The target is a C-type lectin domain-containing protein from the fish group Percomorphaceae, and the sequence used may be only one domain of it. The site brings together its two ends: S2, L5, M6, L141 and H142 lie in helices, M17 and F18 in a strand, and F8 to C11, S19, C20 and F144 in loops.

Target sequence: MSLCLMLFPVCPAGWKMFSCTCYLFSTKTDSWENGRQDCRDRGAELVTIDTVEKQEFISKTIKADNWIGLNDREKEGTWKWIDGTPLTVGYWRTGEPNNNGPGGEEDCVQIRSGVNAKESWNDVHCDNSLPWICAKKPQYLHEF

The binder is an antibody Fv, numbered sequentially along its heavy and light chains.

Starting design: VH: QVQLQQSGPELVRPGASVKMSCKASGYSITDSFMHWVKQRPGQALEWIGMIYPGEDYTTLNQKFRGKATLNVDKSSNTAYMQLSSLTSEDSAVYYCARQMGFDQYWGQGTTLTVSS VL: DIQMTQSPASLSASVGETVTITCRASENIIGLLTWYQQKQGKSPQLLVYNIDNLAEGVPSRFSGSGSGTQFSLKINSLQPEDFGGYFCQHIYKPELTFGGGTKLEVK

Predicted starting complex, target first:
């Protein structure tokens, strides 16, 4: 589980390391797609949350609602992580996801700040302006 | 910026235990490794062990298992090391050092004197 | 554990001279060799990482070299501030052992 720690993982300046993954919590806000592009420009992706440990770490760390790497844009109602990871457990707010958001379909997912970590996901309009979370694999000391 | 403030010198009797602290400022101790290092006067550095508090990961040098215990208090951003069953061989300066990648910051050291 | 054999234990030199300190690992450490400088009464400071990479702020008169199990630290044109202690350490796998150290003294 934490075997990578013996290899001394390294994240770029300003990134946080958890469970052998580097995370960047943006200081800017933008649409889901622009946040995604920022992550890709950094060699990363919008975060995938596939364990309860990652969910709890992120929930503790954020100070505002943030974009995560989950949407249903490919097929409405079918929620997919953009990194291809299967969605098995969702940490949805009670009553979410819903199909009745104002102004049309709400196709992108935020993680909400200051709420129960296990019930914090909400689907919202992808054009909302939120900060975002990038994730990528660390480098290791021997690679330098 | 990043600073590690270690607790003051200790004078103790053989057989006792001592607990020394390393208070971090300028970063969260959950974001990095914390190492502990022993140095007896005029002698080499000895690696005691390390802790990665963000994932409750601890590794000790086998020489110090049963002698040293590493802990943190995340709420006070402070690392601790306890040494038990003290002997004169434990008289040394003890350093804590924060390490992430190639960023390193060392505390000023805590001098332990074990004397009858 | 991996033993780190450092030599010489003590070295006297004058300002302007070039010195070399060596460190030998008991097994291959895949280049995870670190050098520290320690001034008298002070904490150690990172000097070189991964054999030959200078830490931030370290002057270019310092250089590291080596491979496998044999490593060297070279200081060209010694300056007054270079006198003190030098230690190697491997960070390949616990236990992260140090070399025995070299005391560099002004002649």
């Amino acid at each position: 589980m934490s075997l990578c720690l013996m290899l001394f993982p390294v994240c770029p300046a300003g990134w946080k390391m958890f469970s052998c993954t580097c995370y960047l919590f943006s200081t800017k806000t933008d649409s889901w797609e622009n946040g995604r592009q920022d992550c890709r420009d950094r060699g990363a992706e919008l975060v995938t949350i596939d364990t309860v440990e990652k969910q709890e770490f992120i929930s503790k760390t954020i100070k505002a609602d943030n974009w995560i790497g989950l949407n249903d844009r490919e097929k409405e109602g079918t929620w997919k992580w953009i990194d291809g990871t299967p969605l098995t457990v969702g940490y949805w707010r009670t009553g979410e996801p819903n199909n009745n958001g104002p102004g049309g379909e709400e196709d992108c997912v935020q993680i909400r700040s200051g709420v129960n970590a296990k019930e914090s996901w909400n689907d919202v309009h992808c054009d909302n302006s939120l900060p975002w979370i990038c994730a990528k694999k660390p480098q290791y000391l021997h690679e330098f | 910026q990043v600073q590690l403030q270690q607790s003051g010198p200790e004078l103790v009797r053989p057989g006792a235990s001592v607990k020394m602290s390393c208070k971090a400022s300028g970063y969260s101790i959950t974001d990095s490794f914390m190492h502990w290092v022993k140095q007896r006067p005029g002698q080499a550095l000895e690696w005691i062990g390390m802790i990665y508090p963000g994932e409750d990961y601890t590794t000790l040098n086998q020489k110090f298992r049963g002698k040293a215990t590493l802990n943190v208090d995340k709420s006070s951003n402070t690392a601790y090391m306890q040494l038990s069953s003290l002997t004169s061989e434990d008289s040394a300066v003890y350093y804590c050092a924060r390490q992430m990648g190639f960023d390193q910051y060392w505390g000023q050291g805590t001098t332990l004197t074990v004397s009858s | 554990d991996i033993q780190m054999t450092q030599s010489p234990a003590s070295l006297s030199a004058s300002v302007g001279e070039t010195v070399t300190i060596t460190c030998r690992a008991s097994e291959n450490i895949i280049g995870l060799l670190t050098w520290y400088q320690q001034k008298q009464g002070k904490s150690p400071q990172l000097l070189v990482y991964n054999i030959d990479n200078l830490a931030e702020g370290v002057p270019s008169r310092f250089s590291g070299s080596g491979s496998g199990t044999q490593f060297s630290l070279k200081i060209n044109s010694l300056q007054p501030e270079d006198f003190g202690g030098y230690f190697c350490q491997h960070i390949y796998k616990p236990e992260l052992t140090f070399g025995g150290g070299t005391k560099l003294e002004v002649k």

All structures and effects described here are computed predictions, which real binding may not follow. Each candidate is made from, and compared with, the best design so far, called the parent sequence.

## Candidate 1

Light K93->P alters CDR-L3 of the starting design, which has no reliable pose from which to read contacts. The modelled interface improves, and this candidate becomes the parent sequence. Light P93 rests against target M6. Proline removes a charge beside this nonpolar residue and may also stiffen the loop.

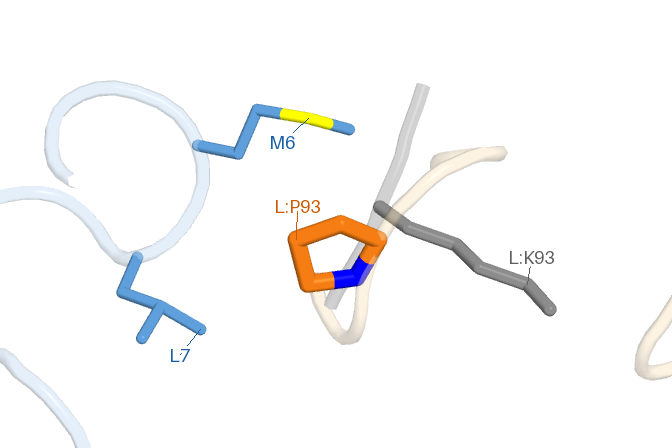
Light K93->P near target M6 and L7, with the old side chain in gray, the new one in orange and target residues in blue. Throughout, dashed lines are the polar contacts of just the one model drawn; a bond that most other predictions lack is treated as absent in the text.

## Candidate 2

Light I91->V + light P93->I changes two CDR-L3 residues, the first grazing target F8 and L141, the second lying against M6. Predicted affinity is much lower, and no dependable pose remains. Both new residues are nonpolar, so loop shape may matter beyond hydrophobicity, although their effects cannot be separated.

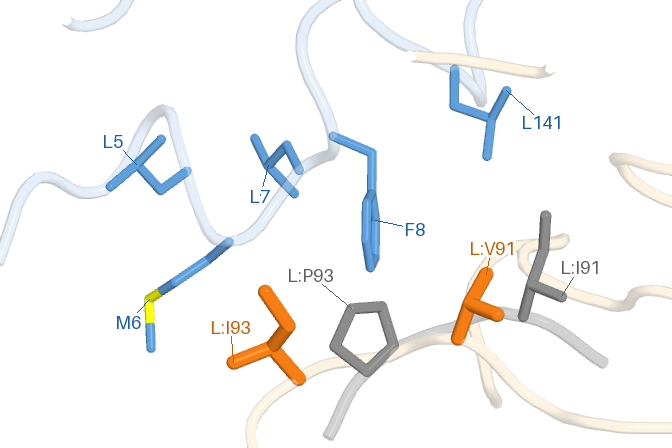
Light I91->V + light P93->I beside target L5, M6, F8 and L141.

## Candidate 3

Heavy F33->Y + heavy Y57->F adds one hydroxyl and removes another. Heavy F33, in CDR-H1, contacts target L5 and F8, while heavy Y57, in CDR-H2, contacts target M1 and L5. This is a far better predicted binder, and both replacements are carried forward. Heavy Y33 keeps its packing and adds a hydrogen bond to the target L5 backbone, and heavy F57 now also reaches target M6. Either could contribute, one by satisfying a backbone polar group, the other by better matching a greasy patch.

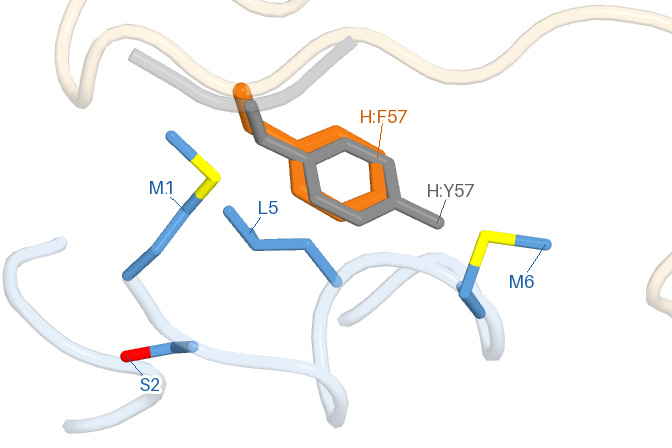
Heavy Y57->F beside target M1, S2, L5 and M6.

## Candidate 4

The replacements are heavy Y33->F + heavy F57->W + light L32->F. In the parent sequence, heavy Y33 bonds to target L5, heavy F57 covers target M1, L5 and M6, and light L32 in CDR-L1 meets target L141 and H142. The modelled interface deteriorates sharply. Heavy F33 lacks the hydrogen bond, heavy W57 loses target M1, light F32 loses target L141, and light I30 leaves target H142. The larger rings may fit poorly, but the missing bond could matter as much.

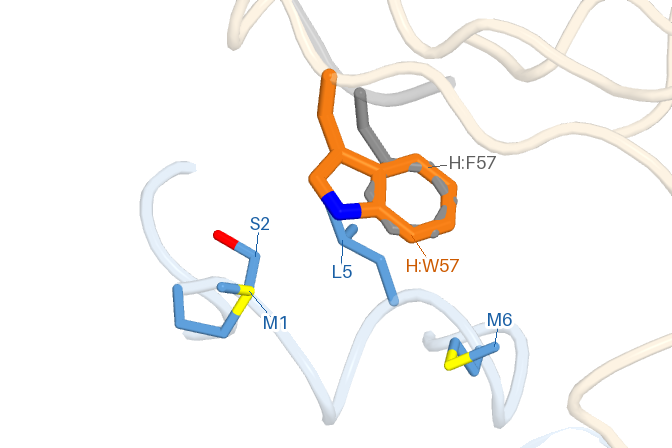
Heavy F57->W beside target M1, S2, L5 and M6.

## Candidate 5

Heavy E55->G + light N50->S shortens two polar residues. Heavy E55, in CDR-H2, lies against target L5 and F18 and hydrogen-bonds to the S19 backbone; light N50, in CDR-L2, bonds to the backbone of target L141 and F144. Predicted affinity is far lower. Heavy G55 only brushes target L5, light S50 has no lasting contact, the pose shifts, and heavy Y52 loses target M17. The original residues probably anchor the antibody at separate parts of the site.

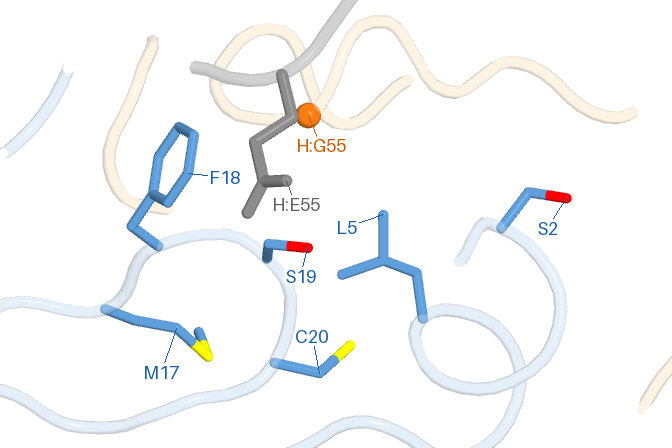
Heavy E55->G beside target L5, F18 and S19.

## Candidate 6

Heavy M100->Y puts an aromatic ring in CDR-H3, where methionine touches target M17. The result is a poorer predicted binder, so the parent sequence stands. Heavy Y100 finds no stable contact, and heavy Y52 also loses target M17. With these neighbouring residues, the rigid ring seems unable to settle where flexible methionine does.

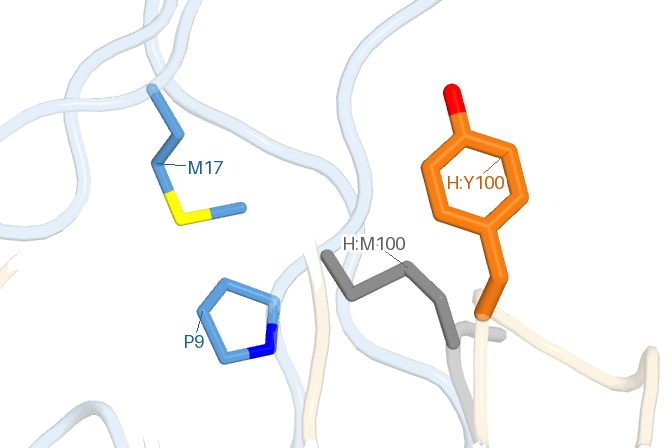
Heavy M100->Y near target P9 and M17.

## Candidate 7

Light L32->S exchanges the leucine against target L141 and H142 for a small polar residue. The modelled interface deteriorates greatly. Light S32 makes no persistent contact, and new packing of light I91 on target F8 and light P94 on target M6 does not compensate. This single replacement suggests that the target's C-terminal helix needs a nonpolar partner long enough to reach it.

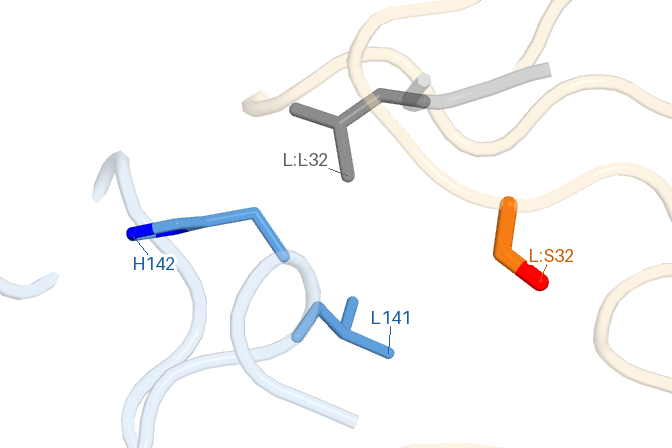
Light L32->S beside target L141 and H142.

## Candidate 8

This candidate combines heavy Y52->F + heavy E55->Y + light I30->V. Heavy Y52, in CDR-H2, contacts target L5 and M17, heavy E55 engages target L5, F18 and S19, and light I30 meets target H142. Predicted affinity is lower. Heavy Y55 retains the packing and bonds to the backbone of target M17, F18 and S19, but heavy F52 loses target L5 and light V30 hardly reaches target H142. The lost packing may outweigh the added bonds, leaving the value of heavy Y55 alone unknown.

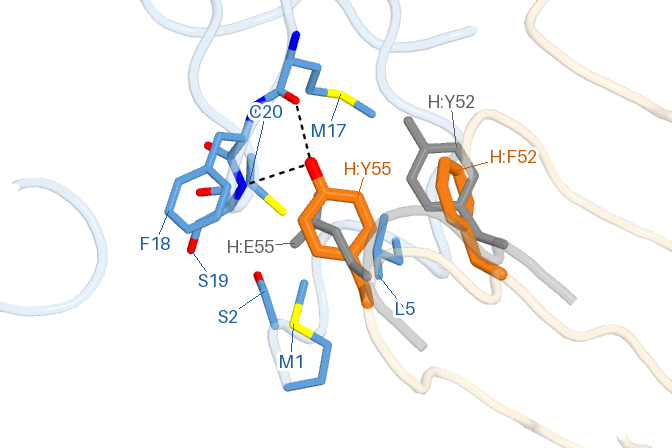
Heavy Y52->F + heavy E55->Y beside target L5, M17, F18 and S19.

## Candidate 9

In heavy D56->S + heavy F57->Y + heavy F102->M, the outgoing aspartate skims target M1, heavy F57 covers target M1, L5 and M6, and heavy F102 in CDR-H3 lies against target L141 and F144. A much poorer predicted binder results, with no trustworthy pose. Restoring the hydroxyl at heavy 57 or removing the ring at heavy 102 could weaken nonpolar packing, but no contacts are available to check this.

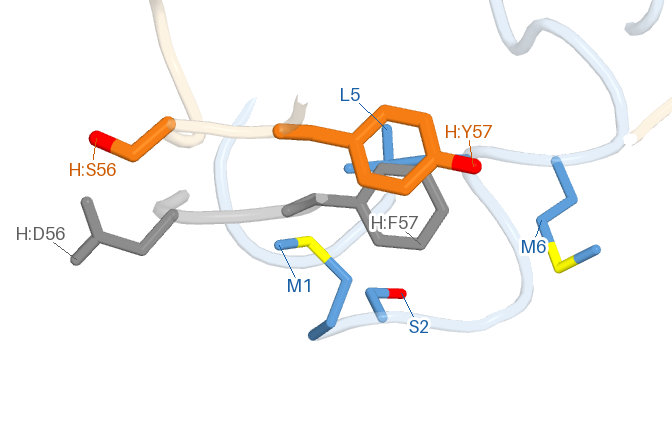
Heavy D56->S + heavy F57->Y near target M1, S2, L5 and M6.

## Candidate 10

Heavy Y33->F + heavy M50->E + heavy F57->D changes the residue bonded to target L5, a CDR-H2 methionine touching target F8, and the ring over target M1, L5 and M6. Predicted affinity is much lower, and the model cannot place the antibody with confidence. Two carboxylates would be costly to bury against this hydrophobic stretch, and the hydroxyl at heavy 33 is gone as well.

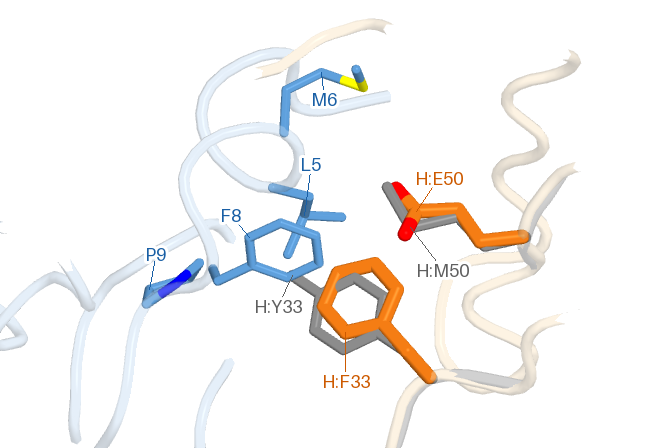
Heavy Y33->F + heavy M50->E, superimposed on the parent sequence's pose, near target L5, M6, F8 and P9.

## Candidate 11

Next comes heavy S32->A + heavy M100->Y + light Y92->M. Heavy M100 touches target M17, whereas heavy S32 in CDR-H1 and light Y92 in CDR-L3 have no consistent target contact. The modelled interface improves, and all three enter the parent sequence. Heavy Y100 now packs against target V10 and M17 and hydrogen-bonds to the C11 backbone, although heavy Y52 loses target M17. Heavy A32 and light M92 still make no steady contact. Since the same tyrosine is unfavorable alone in candidate 6, one or both probably help position it indirectly.

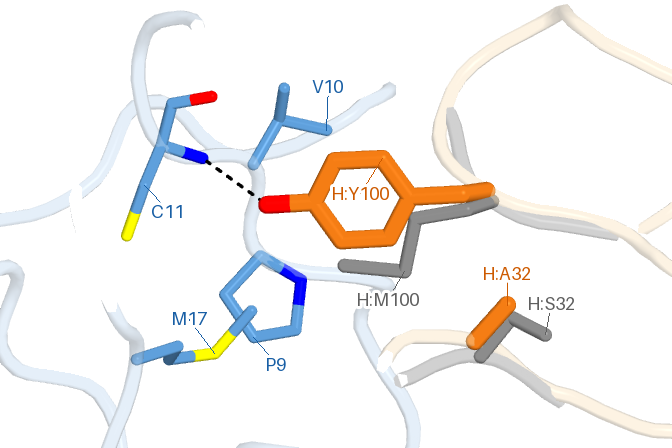
Heavy S32->A + heavy M100->Y near target P9, V10, C11 and M17.

## Candidate 12

Heavy Y33->L + heavy Y100->R + light I30->Y replaces the tyrosines bonded to target L5 and C11, along with a CDR-L1 isoleucine that now has no steady contact. The candidate is a far poorer predicted binder and lacks a credible pose. Leucine cannot make the side-chain hydrogen bond, and arginine brings charge toward nonpolar target V10 and M17; either change, or the added bulk at light 30, may be responsible.

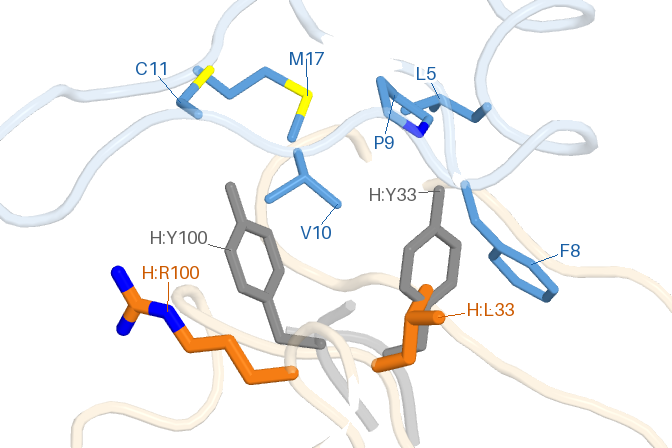
Heavy Y33->L + heavy Y100->R, superimposed on the parent sequence's pose, near target L5, F8, V10, C11 and M17.

## Candidate 13

Heavy Y100->F removes only the hydroxyl from the residue that contacts target V10 and M17 and bonds to the C11 backbone. The modelled interface deteriorates markedly. Heavy F100 keeps both packing partners but not the hydrogen bond, which points to that bond as a major part of the tyrosine's contribution.

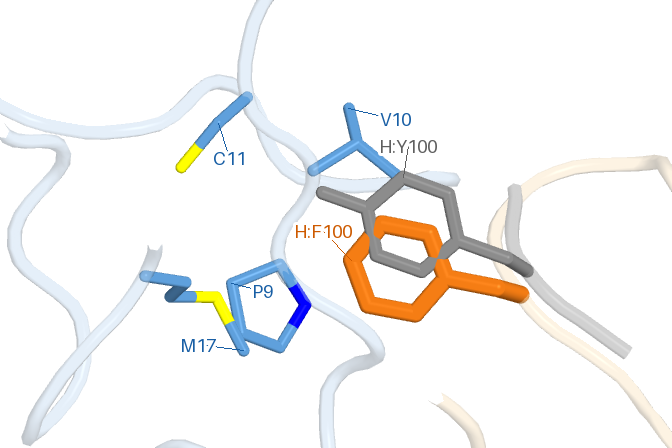
Heavy Y100->F beside target P9, V10, C11 and M17.

## Candidate 14

Heavy Y100->F + light I91->V pairs the same hydroxyl removal with a shortening of the residue that grazes target F8 and L141. Predicted affinity is again far lower. Heavy F100 still meets target V10 and M17, light V91 packs against target F8, and heavy Y52 regains target M17. This extra packing apparently cannot replace the bond to target C11.

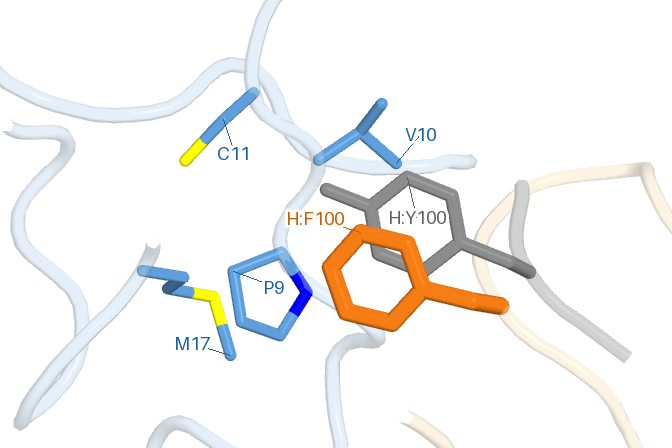
Heavy Y100->F near target P9, V10, C11 and M17.

## The resulting design

Candidate 11 is the best overall, a far better predicted binder than the starting design and one with a confidently modelled interface. It carries heavy S32->A + heavy F33->Y + heavy Y57->F + heavy M100->Y + light Y92->M + light K93->P.

Final design: VH: QVQLQQSGPELVRPGASVKMSCKASGYSITDAYMHWVKQRPGQALEWIGMIYPGEDFTTLNQKFRGKATLNVDKSSNTAYMQLSSLTSEDSAVYYCARQYGFDQYWGQGTTLTVSS VL: DIQMTQSPASLSASVGETVTITCRASENIIGLLTWYQQKQGKSPQLLVYNIDNLAEGVPSRFSGSGSGTQFSLKINSLQPEDFGGYFCQHIMPPELTFGGGTKLEVK

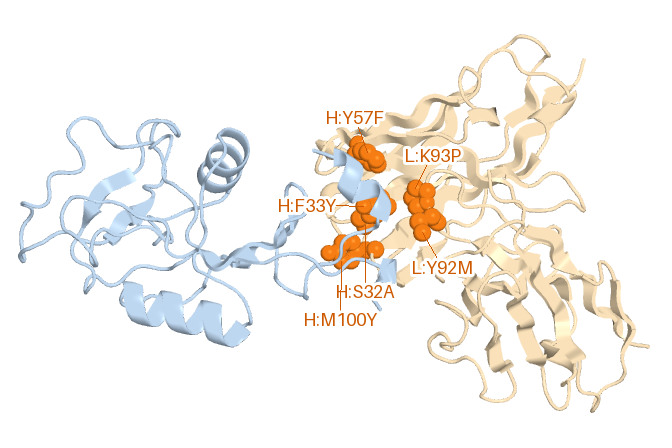
The final complex, with the target in pale blue, the binder in pale orange and side chains that differ from the start as orange spheres.

The predictions favor nonpolar packing secured by hydrogen bonds to the target's backbone. Target L5, M6 and F8 are covered by heavy Y33, M50, Y52, F57 and Q99 and light P93, while target L141, H142 and F144 are met by light L32 and heavy F102. The backbone bonds run from heavy Y33 to target L5, heavy E55 to S19, heavy Y100 to C11 and light N50 to F144.

Single replacements give the firmest support to proline at light 93, leucine at light 32 and tyrosine at heavy 100, the last only in the company of heavy A32 and light M92. Combined replacements suggest, less certainly, keeping tyrosine at heavy 33, phenylalanine at heavy 57 and 102, and polar side chains long enough to reach the backbone at heavy 55 and light 50. The predictions argue against removing the bonding hydroxyls, shortening the residues that anchor the interface, and placing charges against the hydrophobic N-terminal stretch.